Researcher: The target is an SRPBCC family protein, with this sequence: MTSQNPAAHPDVQFCLEGVGVAEPSWKTLIVTATADSPADPQDVWALWSDLGSWPSWSPLHEGAEWTGPPGFAAGATFDQTLRLGFPAGTTTDHVTVGIAESARRVSWSGDVNGVRSCHLWTFNARVGGGTRIGNTEVFDGTVIGLTKPMIAPRWRRQFQQAVDTLASRAAQARR

The starting design is a 64-residue minibinder: NRIAAMTDEEKEELQERLFVRFQEHVEEAKENGDDPDEEPSDSEFWEIFQDALEEVLDEMERER

The two are predicted to dock like this:
């Protein structure tokens, strides 16, 4: 059982660094989900990279919108409107893109109401074809620590629903 | 503040107790509402959370 430590995954390590945390603490929440699509990474990317489409496959998103020149590039900014539920309700986060590698991986960071976050999406080509989609976010902050047992199961389900729906949508679109 | 002064062990204990107390209050709110299957609103959850937090903090202080 201990060999399945989510903190050991490279995507999680990337985002732990992104929030300035060497090791997870009581106030750190790690959410990760993966899904496989038969679509290749460029096809998944074509759907994923359209911010306006996010509400159609991401259950947390009401919307997302560039706040400067559109397009994923390091330093680009966008607003995302999220149905977080308890404790925050519906919020709009202003986020800054960290790394942006088309059809491979994108990250962004935020610091909202004392919660630091790092979000990383990955699109890894599978041997034999298709894509393994990764969706990882690390949150760190006191309100996260206090609410983590109440919110983590729901957020994990919603992250998983997002990757499952995206994977399916990409498969359908490539036909 | 009250939480910042806690040790890591105390923060983990707070987290555990708060979860249980919060769930107890959520169930009480559902029992007192018109539809027991309806989830509380976000603002109701926030009120329940704050009540649960104050109660658990008070309990832990009394135990010191």
């Amino acid at each position: 059982m201990t060999s399945q430590n989510p903190a050991a995954h490279p995507d999680v390590q990337f985002c732990l660094e992104g929030v300035g945390v060497a090791e997870p603490s009581w106030k750190t929440l790690i959410v990760t989900a993966t899904a496989d699509s038969p679509a290749d990474p460029q096809d998944v990317w074509a759907l994923w990279s359209d911010l306006g489409s996010w509400p159609s496959w991401s259950p947390l998103h009401e919307g997302a919108e560039w706040t400067g020149p559109p397009g994923f590039a390091a330093g680009a900014t966008f607003d995302q409107t999220l149905r977080l539920g308890f404790p925050a309700g519906t919020t709009t986060d202003h986020v800054t893109v960290g790394i942006a590698e088309s059809a491979r991986r994108v990250s962004w960071s935020g610091d909202v109401n004392g919660v630091r976050s790092c979000h990383l999406w990955t699109f890894n080509a599978r041997v034999g074809g298709g894509t393994r989609i990764g969706n990882t976010e690390v949150f760190d902050g006191t309100v996260i620590g206090l609410t983590k047992p109440m919110i983590a199961p729901r957020w994990r389900r919603q992250f998983q629903q997002a990757v499952d729906t995206l994977a399916s949508r990409a498969a359908q679109a490539r036909r | 503040n009250r939480i910042a002064a806690m040790t890591d062990e105390e923060k983990e204990e707070l987290q555990e107790r708060l979860f249980v107390r919060f769930q107890e209050h959520v169930e009480e709110a559902k029992e007192n509402g018109d539809d027991p299957d309806e989830e509380p609103s976000d603002s109701e959850f926030w009120e329940i959370f704050q009540d649960a937090l104050e109660e658990v903090l008070d309990e832990m202080e009394r135990e010191r």

Which site does it face?

Modeller: A largely nonpolar patch of the target, made up of a helical stretch bearing Gly145, Leu146, Pro149 and Met150, and loops bearing Trp26, Phe86 and Pro87. The structures and binding changes here are all computed, not measured.

Researcher: Binder Gln15, in helix 1, hydrogen-bonds to the backbone of target Trp26 and Gly145 and rests against Pro149. Would Gln15Lys make a stronger or weaker binder?

Modeller: Much weaker, by prediction, with no reliable placement on the target. Glutamine's amide both donates and accepts hydrogen bonds, whereas lysine only donates, so it probably matches that backbone poorly.

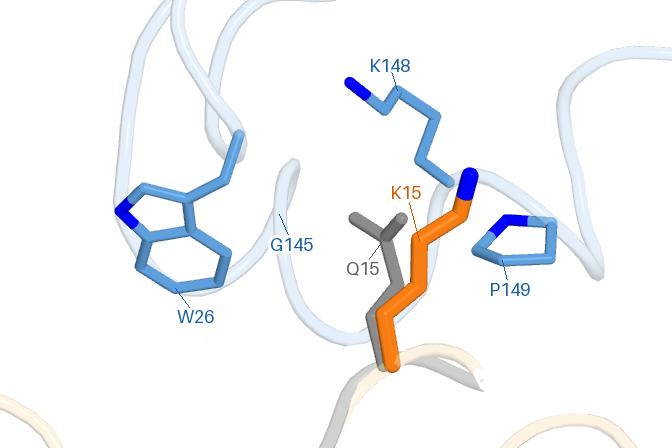
Gln15Lys is laid onto the earlier pose, old side chain gray and new orange, with target Trp26, Gly145, Lys148 and Pro149 in blue. Dashes in these pictures mark polar contacts in a single prediction; the text follows the consensus of the predictions, so the two can differ.

Researcher: Ile3Met+Gln15Asp changes that glutamine and binder Ile3, a loop residue touching target Trp26 and Leu146. Is that bad news for binding?

Modeller: Yes, predicted binding suffers badly, and no dependable pose emerges. Aspartate is shorter than glutamine and lacks its donor group, which may matter, but the two changes cannot be separated.

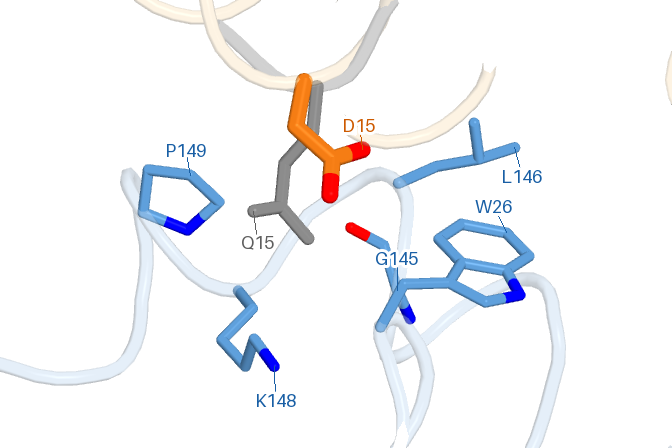
Gln15Asp is overlaid on the earlier pose near target Trp26, Gly145, Leu146 and Pro149.

Researcher: Should Ile3Phe, at that same contact with target Trp26 and Leu146, be avoided?

Modeller: Yes, computed binding drops. Phenylalanine keeps Leu146 but loses Trp26, suggesting that a flat ring fits between them less well than isoleucine.

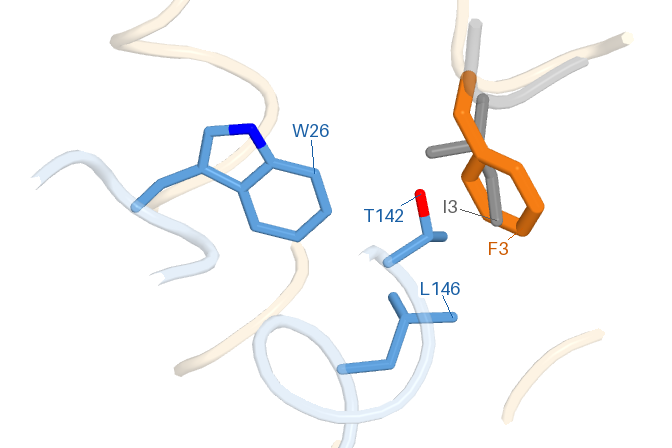
Ile3Phe is shown with target Trp26, Thr142 and Leu146.

Researcher: Ile3Leu+Gln15Met replaces binder residues that both meet target Trp26. Classify it as affinity-enhancing, affinity-reducing or neutral.

Modeller: Strongly affinity-reducing in the prediction, with no trustworthy bound arrangement. Methionine cannot reproduce the amide's hydrogen bonds, though the leucine could also contribute.

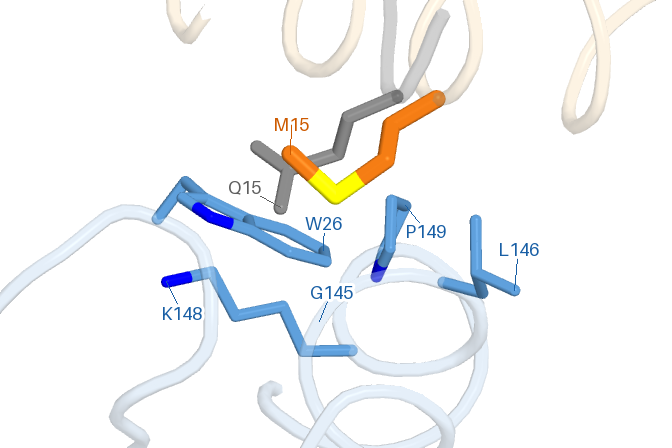
Gln15Met appears beside target Trp26, Gly145, Leu146 and Pro149.

Researcher: Binder Ala5, in the opening loop, and Asp8, in helix 1, have no lasting contact with the target. Where does Ala5Val+Asp8Glu stand relative to the incumbent, still the starting design?

Modeller: Ahead in predicted binding, so it becomes the incumbent and both changes carry forward. Val5 makes no consistent contact, while Glu8 hydrogen-bonds to the backbone of target Trp26. Glutamate's extra reach is a plausible reason, but neither change is isolated.

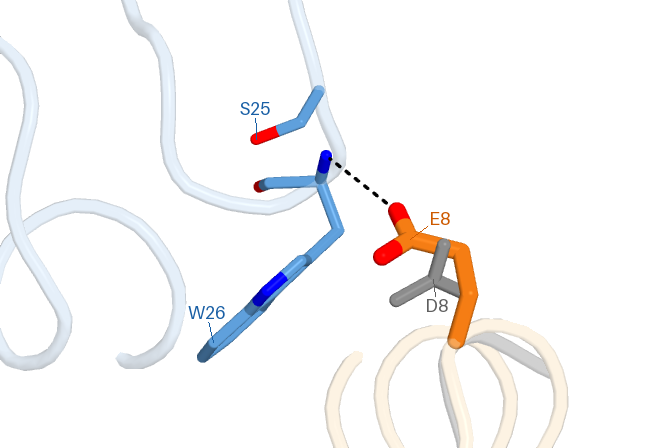
Asp8Glu is shown with target Ser25 and Trp26.

Researcher: Binder Phe19, in helix 1, lies against target Pro149 and Met150. With Phe19Trp, would you call the binder stronger or weaker?

Modeller: Far weaker, as modelled, and its position on the target is uncertain. The larger indole may be hard to accommodate against the target helix.

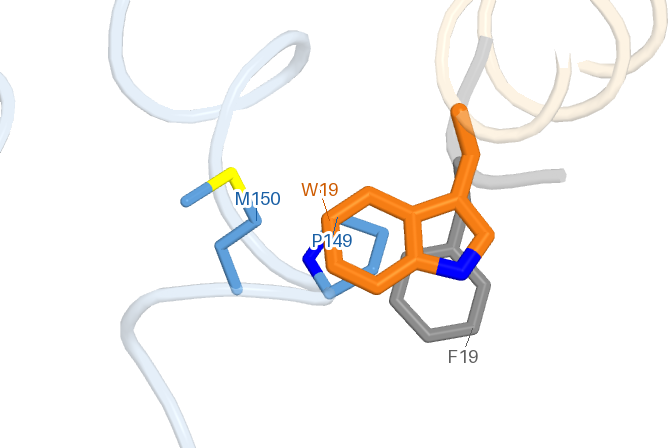
Phe19Trp is drawn beside target Pro149 and Met150.

Researcher: Gln15Arg+Phe45Leu replaces the binder's backbone-binding glutamine and a helix 2 ring that touches target Phe86. Frankly, is that bad news?

Modeller: Yes, predicted binding falls steeply. Arg15 keeps the bond to target Gly145 and touches Leu146 and Pro149, but loses Trp26, while Leu45 has no stable partner. The binder shifts, gaining contacts with target Pro87, Thr90 and Val143 through helix 2, while helix 1 gives up some packing on Pro149 and Met150. Arginine's length may force the move, though this pair alone cannot show that.

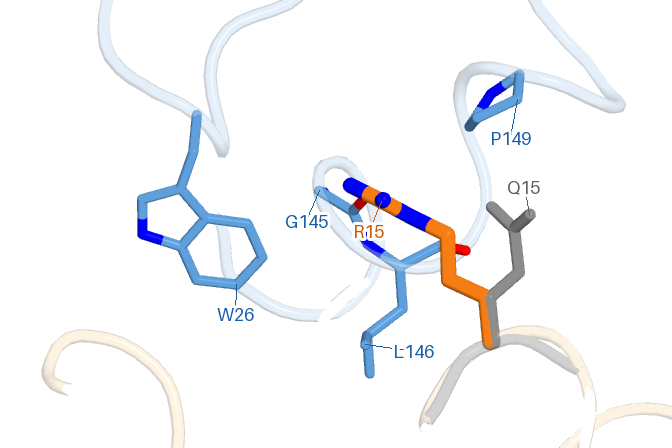
Gln15Arg is shown with the old binder laid onto the new pose, near target Trp26, Gly145, Leu146 and Pro149.

Researcher: In binder helix 1, Glu8 bonds to the backbone of target Trp26, and Phe22 contacts target Phe86 and Met150. Should Glu8Arg+Phe22Arg be avoided?

Modeller: Yes, expected binding drops sharply, without a credible pose. Putting a charge against nonpolar side chains is probably costly, but the charge reversal at position 8 may share the blame.

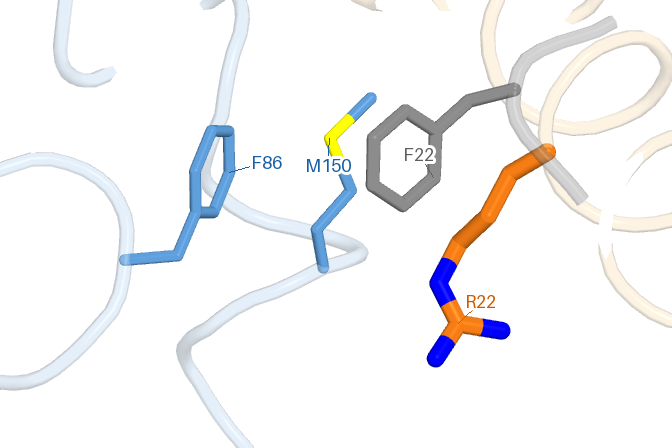
Phe22Arg is overlaid on the earlier pose beside target Phe86 and Met150.

Researcher: Binder Leu14, in helix 1, leans on target Leu146. How would you classify Leu14Phe?

Modeller: As strongly affinity-reducing, by prediction, with no settled placement. Other binder side chains already surround Leu146, so there may be little room for a ring.

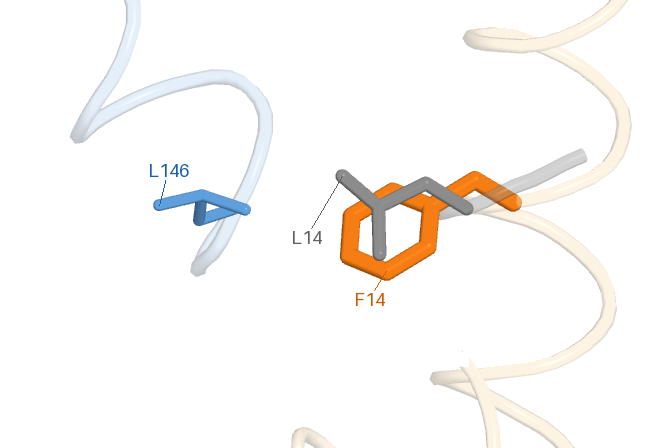
Leu14Phe is shown next to target Leu146.

Researcher: Back to binder Ile3, against target Trp26 and Leu146. Where does Ile3Leu alone stand relative to the incumbent?

Modeller: Far behind in computed binding. Leucine retains Leu146 but loses Trp26, and binder Asp42 loses its hydrogen bond to the backbone of target Phe86. Since phenylalanine also misses Trp26, isoleucine's branching near the backbone seems to matter.

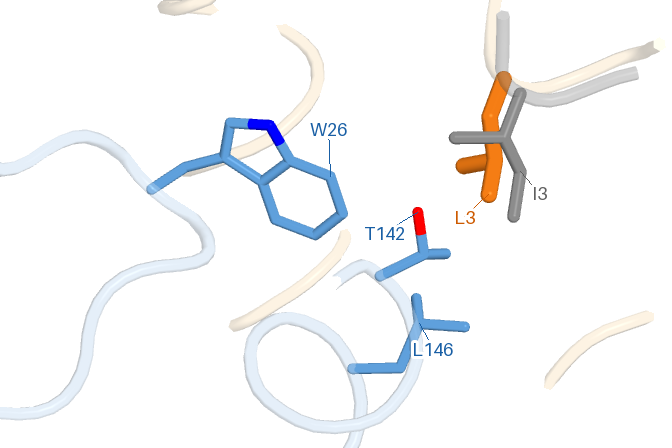
Ile3Leu appears with target Trp26, Thr142 and Leu146.

Researcher: Binder Phe45 touches target Phe86. If Phe45Leu were made alone, would the result be stronger or weaker?

Modeller: Much stronger, in the prediction, and it joins Ala5Val+Asp8Glu in the new incumbent. Leu45 still touches Phe86, so the contacts do not explain the gain; perhaps the smaller side chain fits more comfortably. This also points to arginine as the problem in Gln15Arg+Phe45Leu.

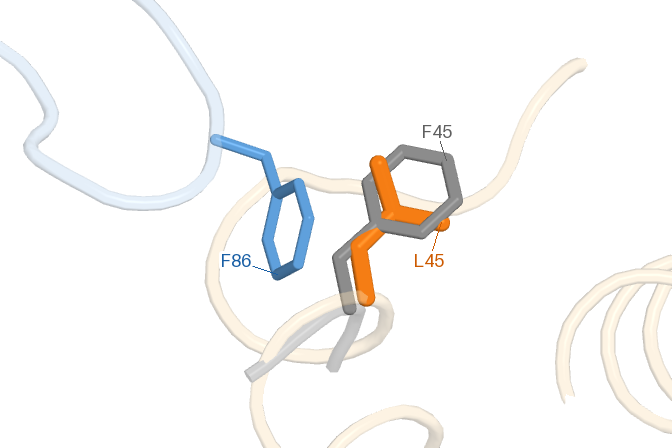
Phe45Leu is shown beside target Phe86.

Researcher: In binder helix 2, Asp42 touches target Gly85 and bonds to the Phe86 backbone, while Phe49 sits among target Phe86, Leu146, Thr147 and Met150. Is Asp42Gln+Phe49Ile bad news?

Modeller: Yes, modelled binding suffers greatly. Gln42 bonds to the backbone of target Pro87 instead, and Ile49 keeps only Phe86 and Met150. Isoleucine probably cannot span the patch as the ring does, although either change could drive the loss.

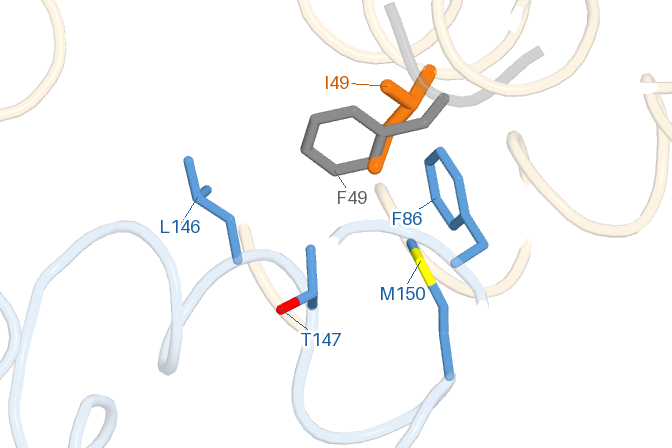
Phe49Ile is drawn with target Phe86, Leu146, Thr147 and Met150.

Researcher: With Leu45 in place, binder Phe19 still meets target Pro149 and Met150. Should Phe19Trp be avoided in this setting?

Modeller: Yes, predicted binding again drops a long way. Tryptophan keeps both partners, but binder Leu18 loses target Met150, and binder Asp42 loses its bond to target Phe86. The added bulk seems to disturb the fit elsewhere.

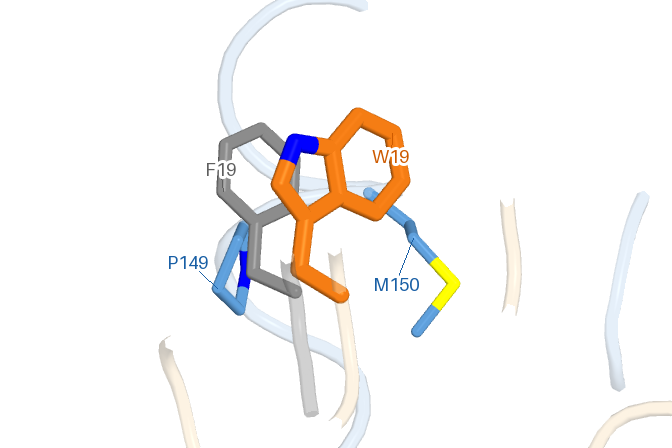
Phe19Trp appears with target Pro149 and Met150.

Researcher: Binder Gln15 and Phe19 both touch target Pro149, alongside their respective backbone bonds and Met150 contact. Classify Gln15Arg+Phe19His.

Modeller: Heavily affinity-reducing, as computed. Arg15 bonds to target Gly145 and touches Leu146, His19 keeps only Met150, and neither reaches Pro149. The binder moves, picking up target Gly89 and Val143 but losing other packing on Met150 and the Phe86 backbone bond. Both Arg15 variants shift, which suggests arginine is involved, though histidine's share is unknown.

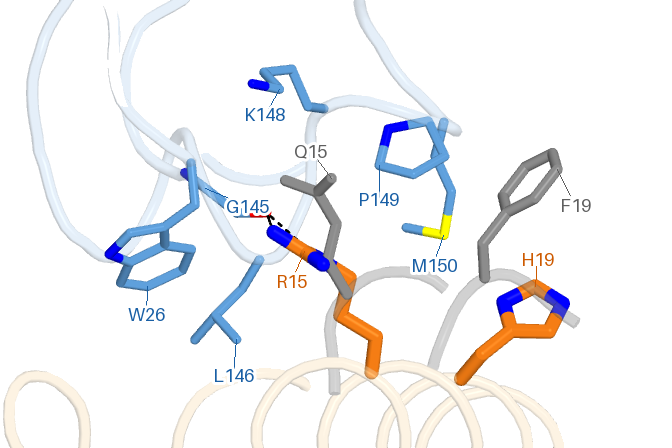
Gln15Arg+Phe19His is shown with target Trp26, Gly145, Leu146, Pro149 and Met150.

Researcher: Binder Lys11, in helix 1, lies against target Trp26. Where does Lys11Leu stand against the incumbent?

Modeller: About level in predicted binding, so the incumbent keeps lysine. Leucine also touches Trp26, suggesting that this contact relies on lysine's hydrocarbon stem more than its charge.

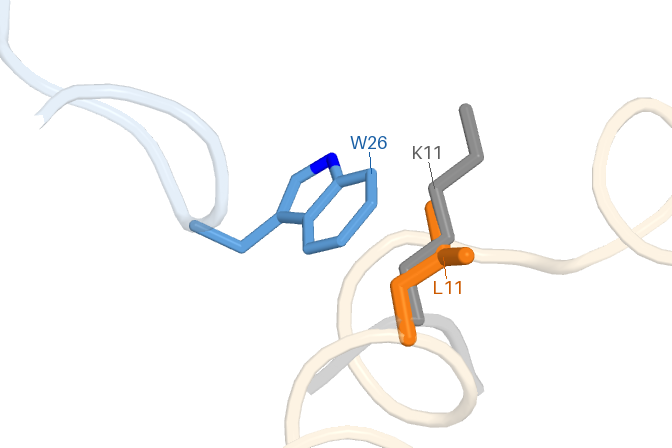
Lys11Leu is drawn beside target Trp26.

Researcher: Would Gln15Leu, replacing the binder amide bonded to target Trp26 and Gly145, give a stronger or weaker binder?

Modeller: Far weaker, by prediction, with no convincing pose. Leucine's side chain cannot hydrogen-bond, so it likely leaves those backbone groups without a partner.

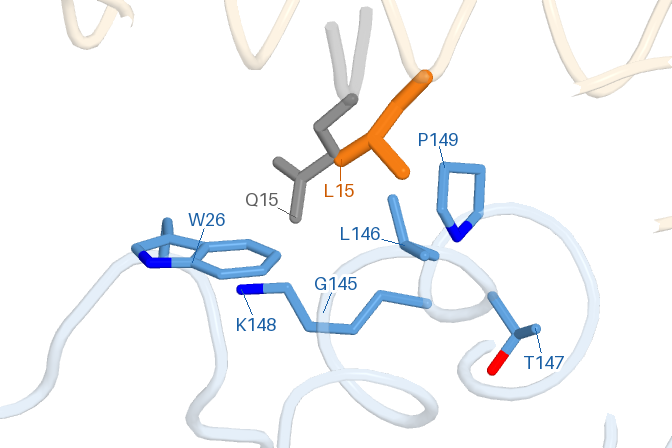
Gln15Leu appears near target Trp26, Gly145, Leu146 and Pro149.

Researcher: Binder Ile3 touches target Trp26 and Leu146, and binder Leu18, in helix 1, touches Leu146 and Met150. Is Ile3Val+Leu18Trp bad news?

Modeller: Yes, expected binding suffers severely, and the placement is too uncertain to assign contacts. Tryptophan may crowd the target helix, or valine may fall short of Trp26; their effects are not separated.

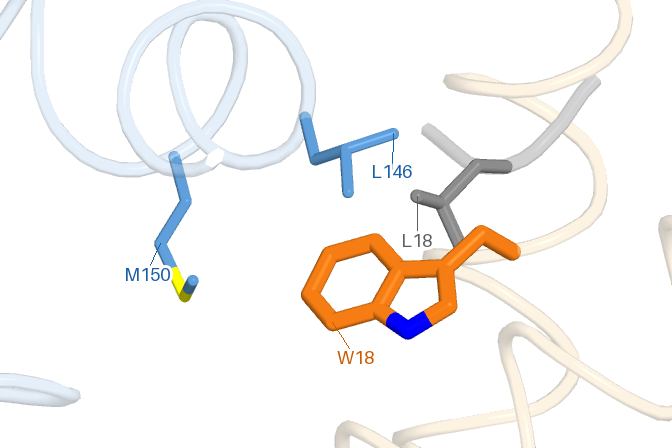
Leu18Trp is shown with target Leu146 and Met150.

Researcher: Which design comes out best overall?

Modeller: Ala5Val+Asp8Glu+Phe45Leu, which has a confidently modelled interface and is predicted to bind far better than the start. Its sequence is: NRIAVMTEEEKEELQERLFVRFQEHVEEAKENGDDPDEEPSDSELWEIFQDALEEVLDEMERER

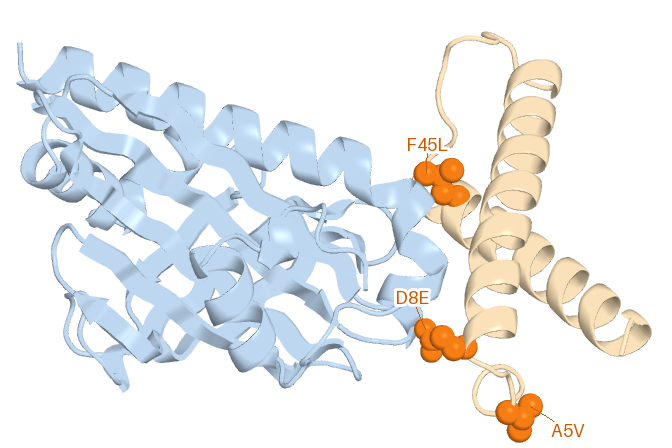
The whole final complex shows the target in pale blue and the binder in pale orange, with the Ala5Val+Asp8Glu+Phe45Leu side chains as orange spheres.

Researcher: What does this target want from a binder?

Modeller: The predictions favor a precise polar anchor amid closely fitted nonpolar side chains. The anchor is binder Gln15, whose amide bridges the backbone of target Trp26 and Gly145. Every variant replacing it, whether with a charged or a nonpolar residue, fares far worse.

Around it, they favor binder Ile3 against target Trp26 and Leu146, and binder Leu14, Leu18 and Phe19 along the target helix. Avoid leucine or phenylalanine at position 3, and extra bulk at 14 or 19. Position 11 accepts lysine or leucine.

Near target Phe86, they favor leucine over phenylalanine at binder position 45. Binder Phe22 and Phe49 link Phe86 to the target helix, Asp42 bonds to its backbone, and Trp46 and Leu53 complete the nonpolar face. The evidence for 18, 22, 42 and 49 comes only from paired changes, and 46 and 53 are not varied. Val5 and Glu8 are favored as a pair, though Glu8's backbone bond is not among the final design's steady contacts, so their role remains uncertain.